The target is the DUF7041 domain-containing protein from Entelegynae.

Target sequence: MEEVSEVKIPAFTPSDPSMWFTMLESTFEIAVPKPITTFRTKYNHCFVSLPSETAMSVRDIIISPEKTDPYAQLKSEIISRCGENKTQELLVGEQHLDR

Starting minibinder sequence: SLEFYRRNVRDALENLASFLKRKGVSSSVVAAVAAAPPTSEGLRRLKARISKSLGPSMMRRLERMMKVLSLLEEMLEKEEEKEKKKNQ

A model of the two together, with the target as the first chain:
């Protein structure tokens, strides 16, 4: 039997992708038989867990992932493209009012 | 939705139970994790049970997972409250 860690990945949270990544990364830390640490393995678990709509939203990243840290790239783009932009827009507006 | 967060709780508890079992934690604690209801009250009671049952070394390893359980507890509480208001 190989050293592949087995975990049940939390269901994606479309309304709060940042929360989902927090859950996902906790899952990586407690994976058996050993923690999931490599960026490629994290990327693969993330990718297979995405609903079809979310995967289509970031398919350019999935088809051509960067080689150094494809997980960080995918995480950043999912949060940016699929998260609740209304909350971020409100925060940006507040900063704009501050000058 | 309520069922969405309940599914996430079940998955998280399954992972936690597998981890604790692998680490040789008592079968009663592992069973409590695996059987915990996916509700805000269930998670609250489970977190207390885990904190009382596990030593400081294991609790340090579970620090992020305990934060996740607290986040899920909060989200469940909000969804449960919405469900109660609809039934009033």
């Amino acid at each position: 039997m190989e050293e592949v860690s087995e975990v049940k990945i939390p269901a994606f949270t479309p309304s709060d992708p940042s929360m989902w990544f927090t859950m996902l990364e906790s899952t990586f830390e407690i994976a058996v038989p050993k923690p999931i640490t490599t960026f490629r393995t994290k990327y693969n678990h993330c990718f297979v867990s995405l609903p079809s709509e979310t995967a289509m939203s970031v398919r350019d990243i999935i088809i051509s992932p960067e080689k150094t840290d494809p997980y960080a790239q995918l995480k950043s783009e999912i949060i940016s493209r699929c998260g609740e932009n209304k909350t971020q827009e409100l925060l940006v507006g507040e900063q704009h009012l501050d000058r | 939705s309520l069922e969405f967060y309940r599914r996430n709780v079940r998955d998280a508890l399954e992972n936690l139970a597998s981890f604790l079992k692998r680490k040789g934690v008592s079968s009663s604690v592992v069973a409590a994790v695996a059987a915990a209801p996916p509700t805000s009250e269930g998670l609250r009671r489970l977190k207390a049970r885990i904190s009382k049952s596990l030593g400081p070394s294991m609790m340090r390893r579970l620090e992020r997972m305990m934060k996740v359980l607290s986040l899920l507890e909060e989200m469940l509480e909000k969804e449960e409250e919405k469900e109660k208001k609809k039934n009033q």

All structures and outcomes here come from computation, and none has been measured in an experiment.

Q: Binder R64, on helix 4, lies against target E25, S26 and E29 and forms a salt bridge with E29. What does R to K at position 64 do?

A: Predicted binding is essentially unchanged, so the parent sequence, meaning the best design so far, stays. Lysine meets the same residues without the salt bridge, which suggests that this bridge is dispensable.

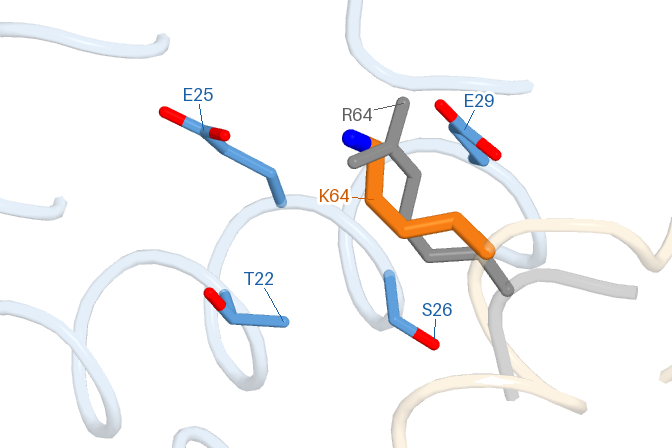
R to K at position 64, with the old side chain gray, the new one orange, and target E25, S26 and E29 blue. Throughout, dashed lines are the polar contacts of just the one model drawn; the text follows the consensus of the predictions, so the two can differ.

Q: Binder N15, on helix 1, contacts target V7 and K8 and hydrogen bonds to the K8 backbone. How does N to T at position 15 fare?

A: It ranks lower and is dropped. The complex cannot be modelled reliably; threonine may be too short to make the amide's backbone bond.

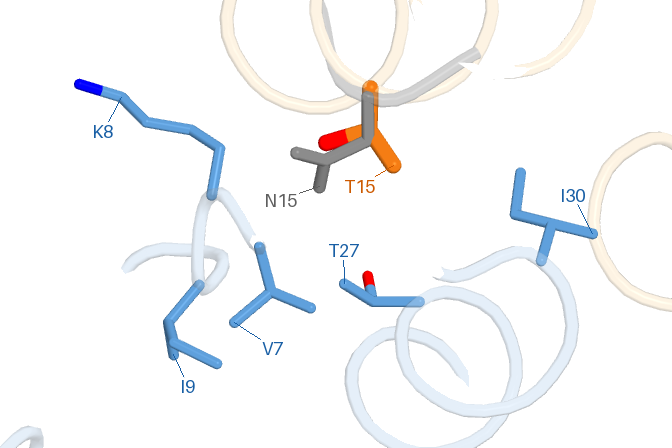
N to T at position 15, near target V7, K8 and I9.

Q: What about N to G at position 15, replacing the same partner of target V7 and K8?

A: Predicted binding is reduced, and N15 stays. No dependable binding arrangement emerges. Glycine has no side chain, so both replacements point to a need for asparagine's hydrogen bond.

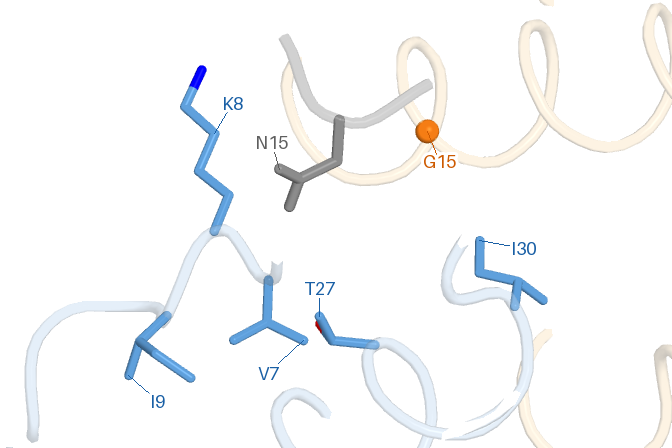
N to G at position 15, near target V7, K8 and I9.

Q: Binder F19, on helix 1, rests on target I30 and V32. What follows from F to I at position 19?

A: The mutation is computed to be strongly unfavorable and is discarded. The binder's placement becomes uncertain. A smaller, branched side chain probably cannot cover this hydrophobic patch as the ring does.

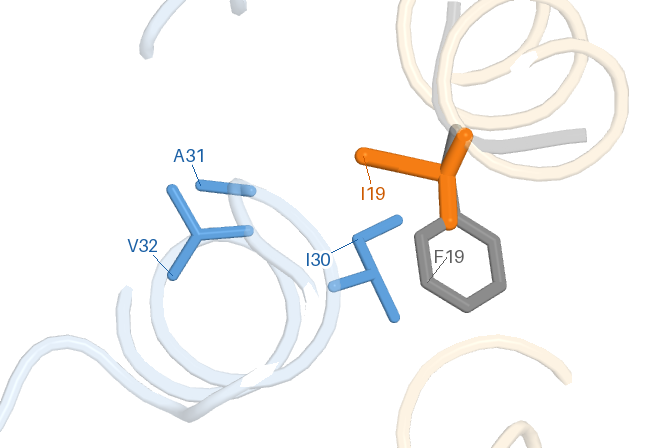
F to I at position 19, beside target I30, A31 and V32.

Q: Binder N8, on helix 1, touches target P10, A11 and M23 and hydrogen bonds to the A11 backbone. What does N to Q at position 8 do?

A: Predicted binding is improved, and Q8 enters the parent sequence. Glutamine keeps the backbone bond but not the packing. Its extra length may give that bond better geometry, though the contacts alone do not explain the gain.

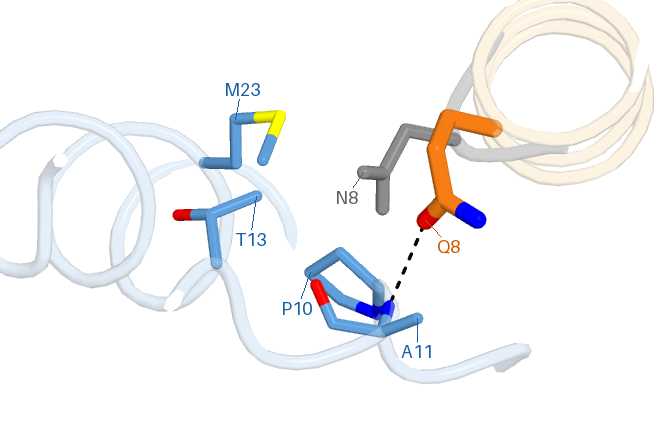
N to Q at position 8, with target P10, A11 and M23.

Q: This step combines N to W at position 15, L to W at position 16, R to M at position 22 and L to F at position 62. Binder N15 bonds to the target K8 backbone, L16 and L62 graze target I30, and R22 contacts target V32 and P33. What happens?

A: The design ranks far lower and is set aside. It has no reliable modelled pose. Losing the N15 bond and crowding the interface are plausible causes, but no single mutation can be blamed.

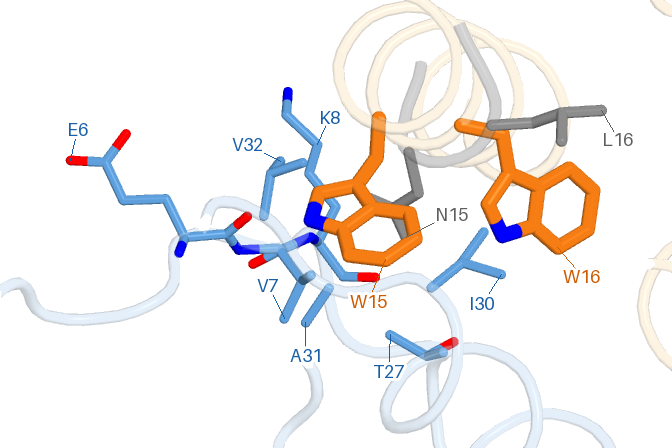
N to W at position 15 and L to W at position 16, overlaid on the parent's pose near target K8, T27 and I30.

Q: Binder E14 forms a salt bridge with target K8, and S18 brushes target V32. Binder R64 pairs with target E29, while M65 touches target I30 and bonds through its backbone to target S26. What comes of E to A at position 14, S to E at position 18, R to K at position 64 and M to F at position 65?

A: Predicted binding is about the same, and none is kept. Binder A14 loses the salt bridge and F65 the hydrogen bond, though both still touch the target. Binder K64 pairs with target E29, E18 stays peripheral, and F19 gains contact with target V32. Losses and gains may cancel.

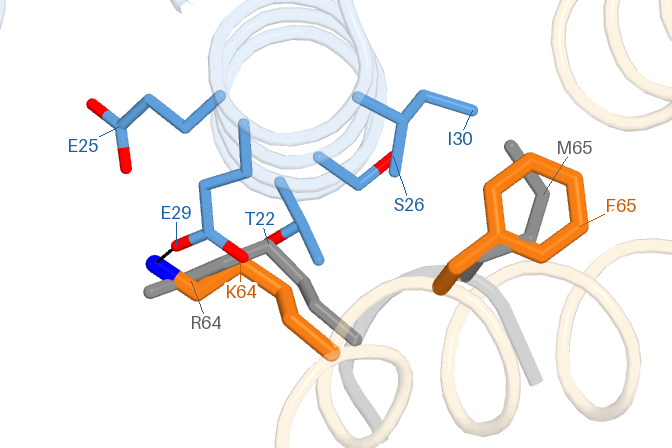
R to K at position 64 and M to F at position 65, with target S26, E29 and I30.

Q: Binder Y5, on helix 1, only just reaches target M19. How does Y to S at position 5 fare?

A: It is predicted to be harmless but is not adopted. Serine makes no lasting contact, so tyrosine's light touch probably contributes little.

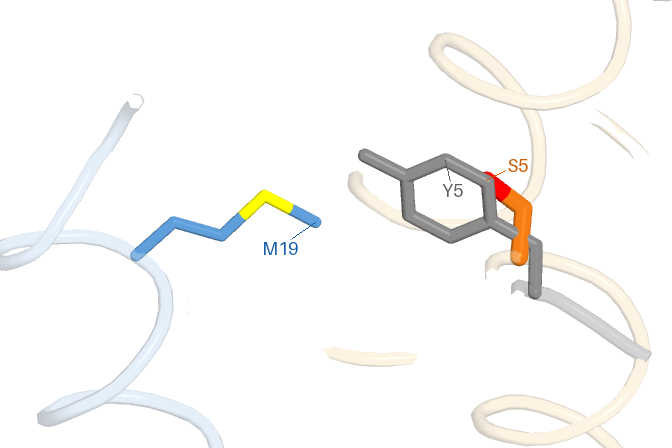
Y to S at position 5, near target M19.

Q: Binder M65, on helix 4, contacts target I30 and makes a backbone hydrogen bond to target S26. What does M to P at position 65 do?

A: It is computed to be favorable and joins the parent sequence. Proline only skims target S26, E29 and I30, while binder L72 gains packing against target M23. Proline often disturbs helices, and here it may let helix 4 settle differently.

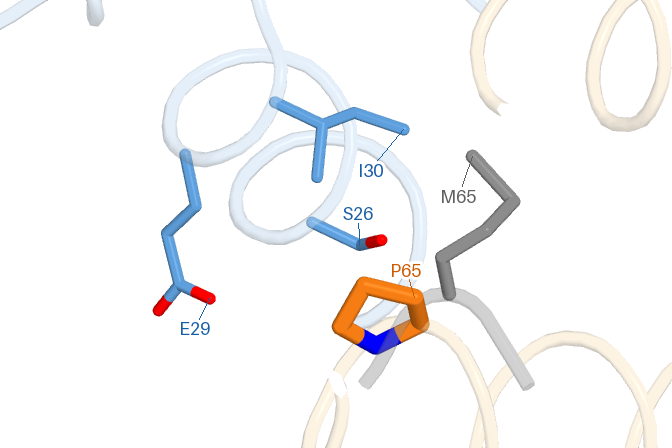
M to P at position 65, with target S26, E29 and I30.

Q: On binder helix 4, L71 sits against target M19 and T22, and K78 has no stable partner. What follows from L to K at position 71 with K to Y at position 78?

A: The pair is predicted to be harmful and is dropped. Binder K71 still reaches target M19, but both it and binder K67 lose target T22, and Y78 finds no partner. A charge may suit this largely nonpolar spot poorly, although neither mutation is tested alone.

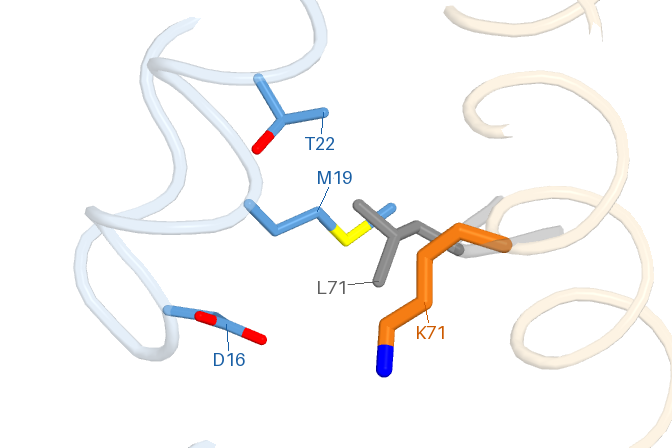
L to K at position 71, near target D16, M19 and T22.

Q: Binder V68, on helix 4, nestles against target T22 and M23. What about V to Y at position 68?

A: Predicted binding is greatly reduced, so valine stays. The binder cannot be placed with confidence, probably because the large ring does not fit between the two proteins.

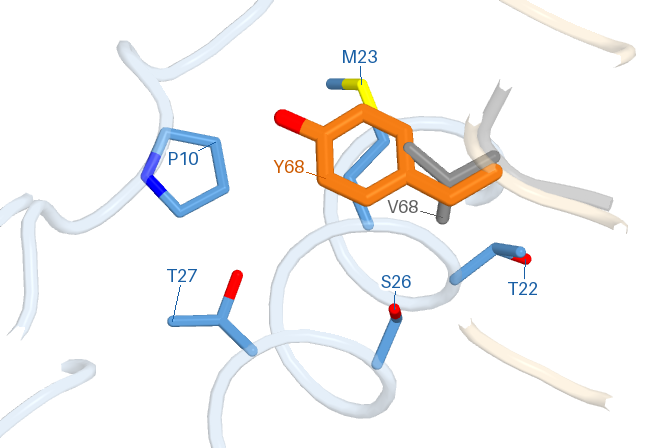
V to Y at position 68, with target T22, M23 and S26.

Q: Binder S18 grazes target V32, and R64 now forms salt bridges with target E25 and E29. What do S to A at position 18 and R to E at position 64 do?

A: The design ranks about level with the parent sequence, which stays. Binder E64 touches only target E29, with no salt bridges, and binder K67 loses target T22. Tolerance of a reversed charge suggests that these bridges add little.

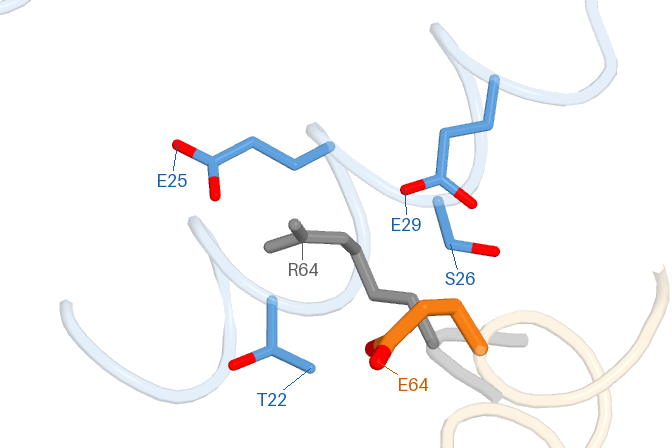
R to E at position 64, beside target E25, S26 and E29.

Q: On binder helix 1, Y5 lightly touches target T13 and M19, and R22 lies on target V32 and P33. How do Y to W at position 5 and R to H at position 22 fare?

A: The design ranks higher, and both mutations carry forward. Binder W5 packs against target T13 and M19, and H22 keeps its contacts while adding a hydrogen bond to the target P33 backbone. Either gain could outweigh binder L72 losing target M23.

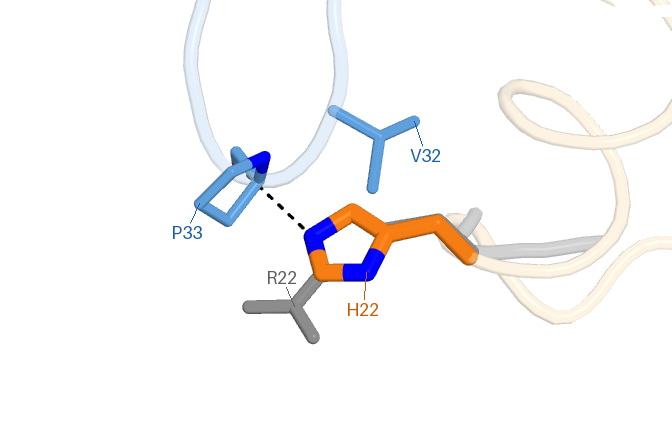
R to H at position 22, with target V32 and P33.

Q: Binder S18, on helix 1, sits at the fringe of target V32. What does S to A at position 18 do alone?

A: It is computed to be neutral and is not kept. Alanine makes the same faint contact, so the hydroxyl seems unimportant.

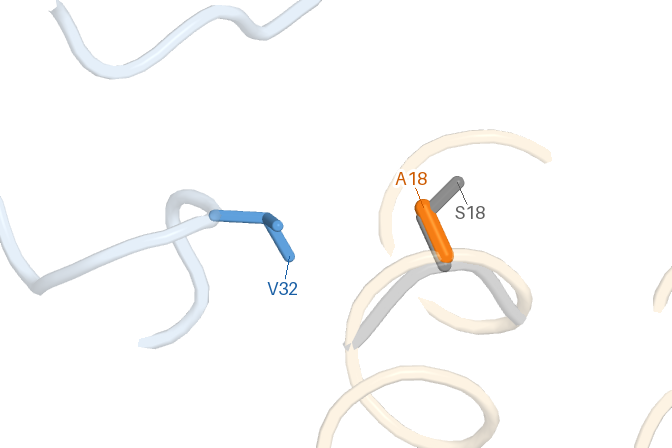
S to A at position 18, near target V32.

Q: Binder F4, early in helix 1, contacts target A11, T13 and R99. What follows from F to P at position 4?

A: Predicted binding is roughly unchanged, and F4 remains. Proline has no persistent contact, but binder L71 and L72 pick up target M19 and M23 respectively, which may compensate.

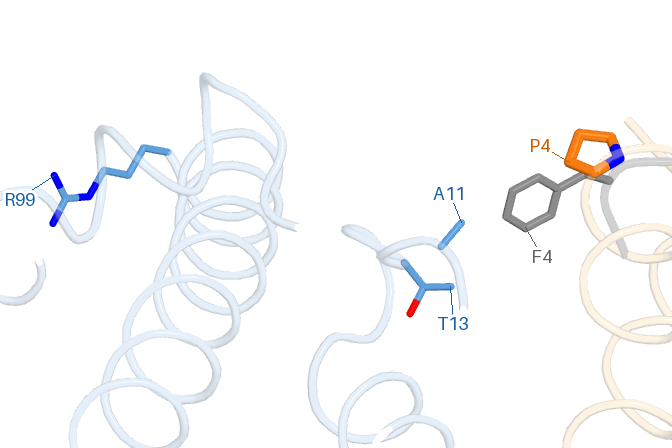
F to P at position 4, with target A11, T13 and R99.

Q: Binder D11 forms a salt bridge with target K8, S18 and R61 skim target V32 and E29 respectively, and K86 has no steady partner. What comes of D to K at position 11, S to A at position 18, R to S at position 61 and K to A at position 86?

A: The step is predicted to be helpful, and all four enter the parent sequence. Binder K11 still lies against target K8 and trades the salt bridge for a hydrogen bond to the target I9 backbone. The other three remain marginal, and binder N15 loses target V7. The new bond is a plausible cause, but it is not isolated.

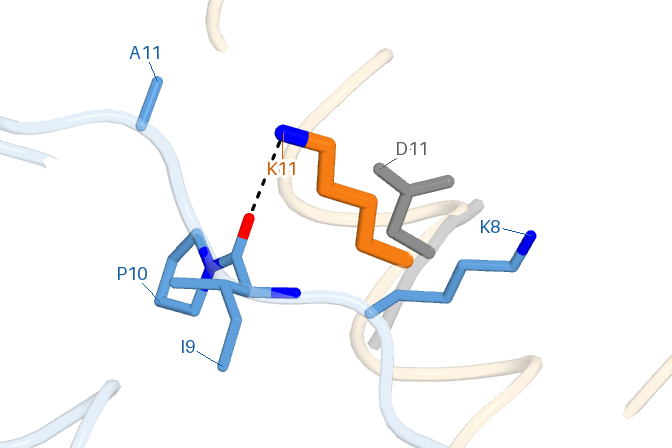
D to K at position 11, near target K8, I9 and P10.

Q: Binder F4 touches target A11 and T13, Q8 and H22 bond to the target backbone at A11 and P33, and R64 pairs with target E25 and E29. What happens with F to Y at position 4, Q to K at position 8, H to N at position 22 and R to E at position 64?

A: The combination is computed to be highly unfavorable and is rejected. No trustworthy pose results. Since E64 is tolerated in an earlier step, disruption of the backbone bonds is a likelier cause, though unproven.

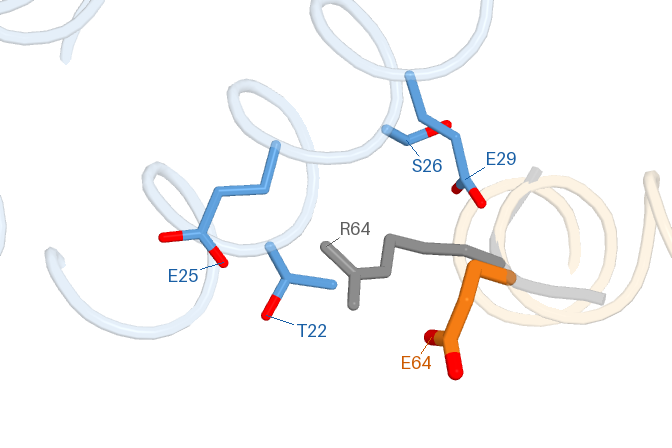
R to E at position 64, overlaid on the parent's pose near target E25, S26 and E29.

The best design overall ranks far higher than the start and carries W5, Q8, K11, A18, H22, S61, P65 and A86.

Final sequence: SLEFWRRQVRKALENLAAFLKHKGVSSSVVAAVAAAPPTSEGLRRLKARISKSLGPSMMRSLERPMKVLSLLEEMLEKEEEKEKKANQ

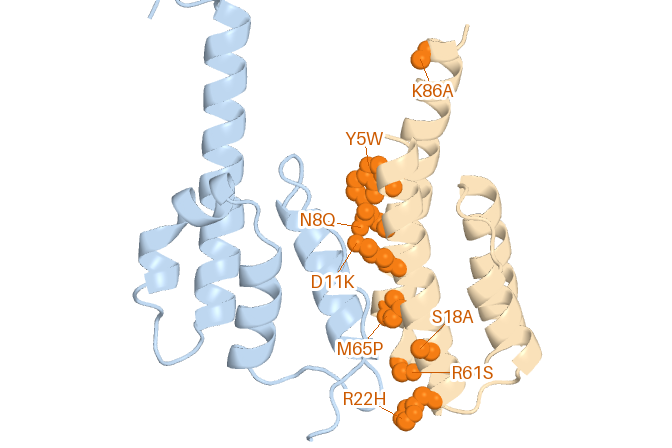
The final complex, with the target pale blue, the binder pale orange and side chains that differ from the start as orange spheres.

The predictions favor a binder whose helix 1 offers hydrogen bonds to the backbone of the target's loops: Q8 to target A11, K11 to target I9, N15 to target K8 and H22 to target P33. Alongside these they favor aromatic packing, with F19 on target I30 and perhaps W5 on target T13, M19 and M23. On helix 4, they favor proline at 65, a compact valine at 68 against target T22 and M23, and probably a nonpolar residue at 71.

Binder positions 4, 14, 18 and 64 appear tolerant, and salt bridges seem to matter little. The predictions argue against replacing N15, swapping the ring at 19 for a smaller branched side chain, adding bulk at 68, or changing the backbone-bonding residues at 8 and 22 together.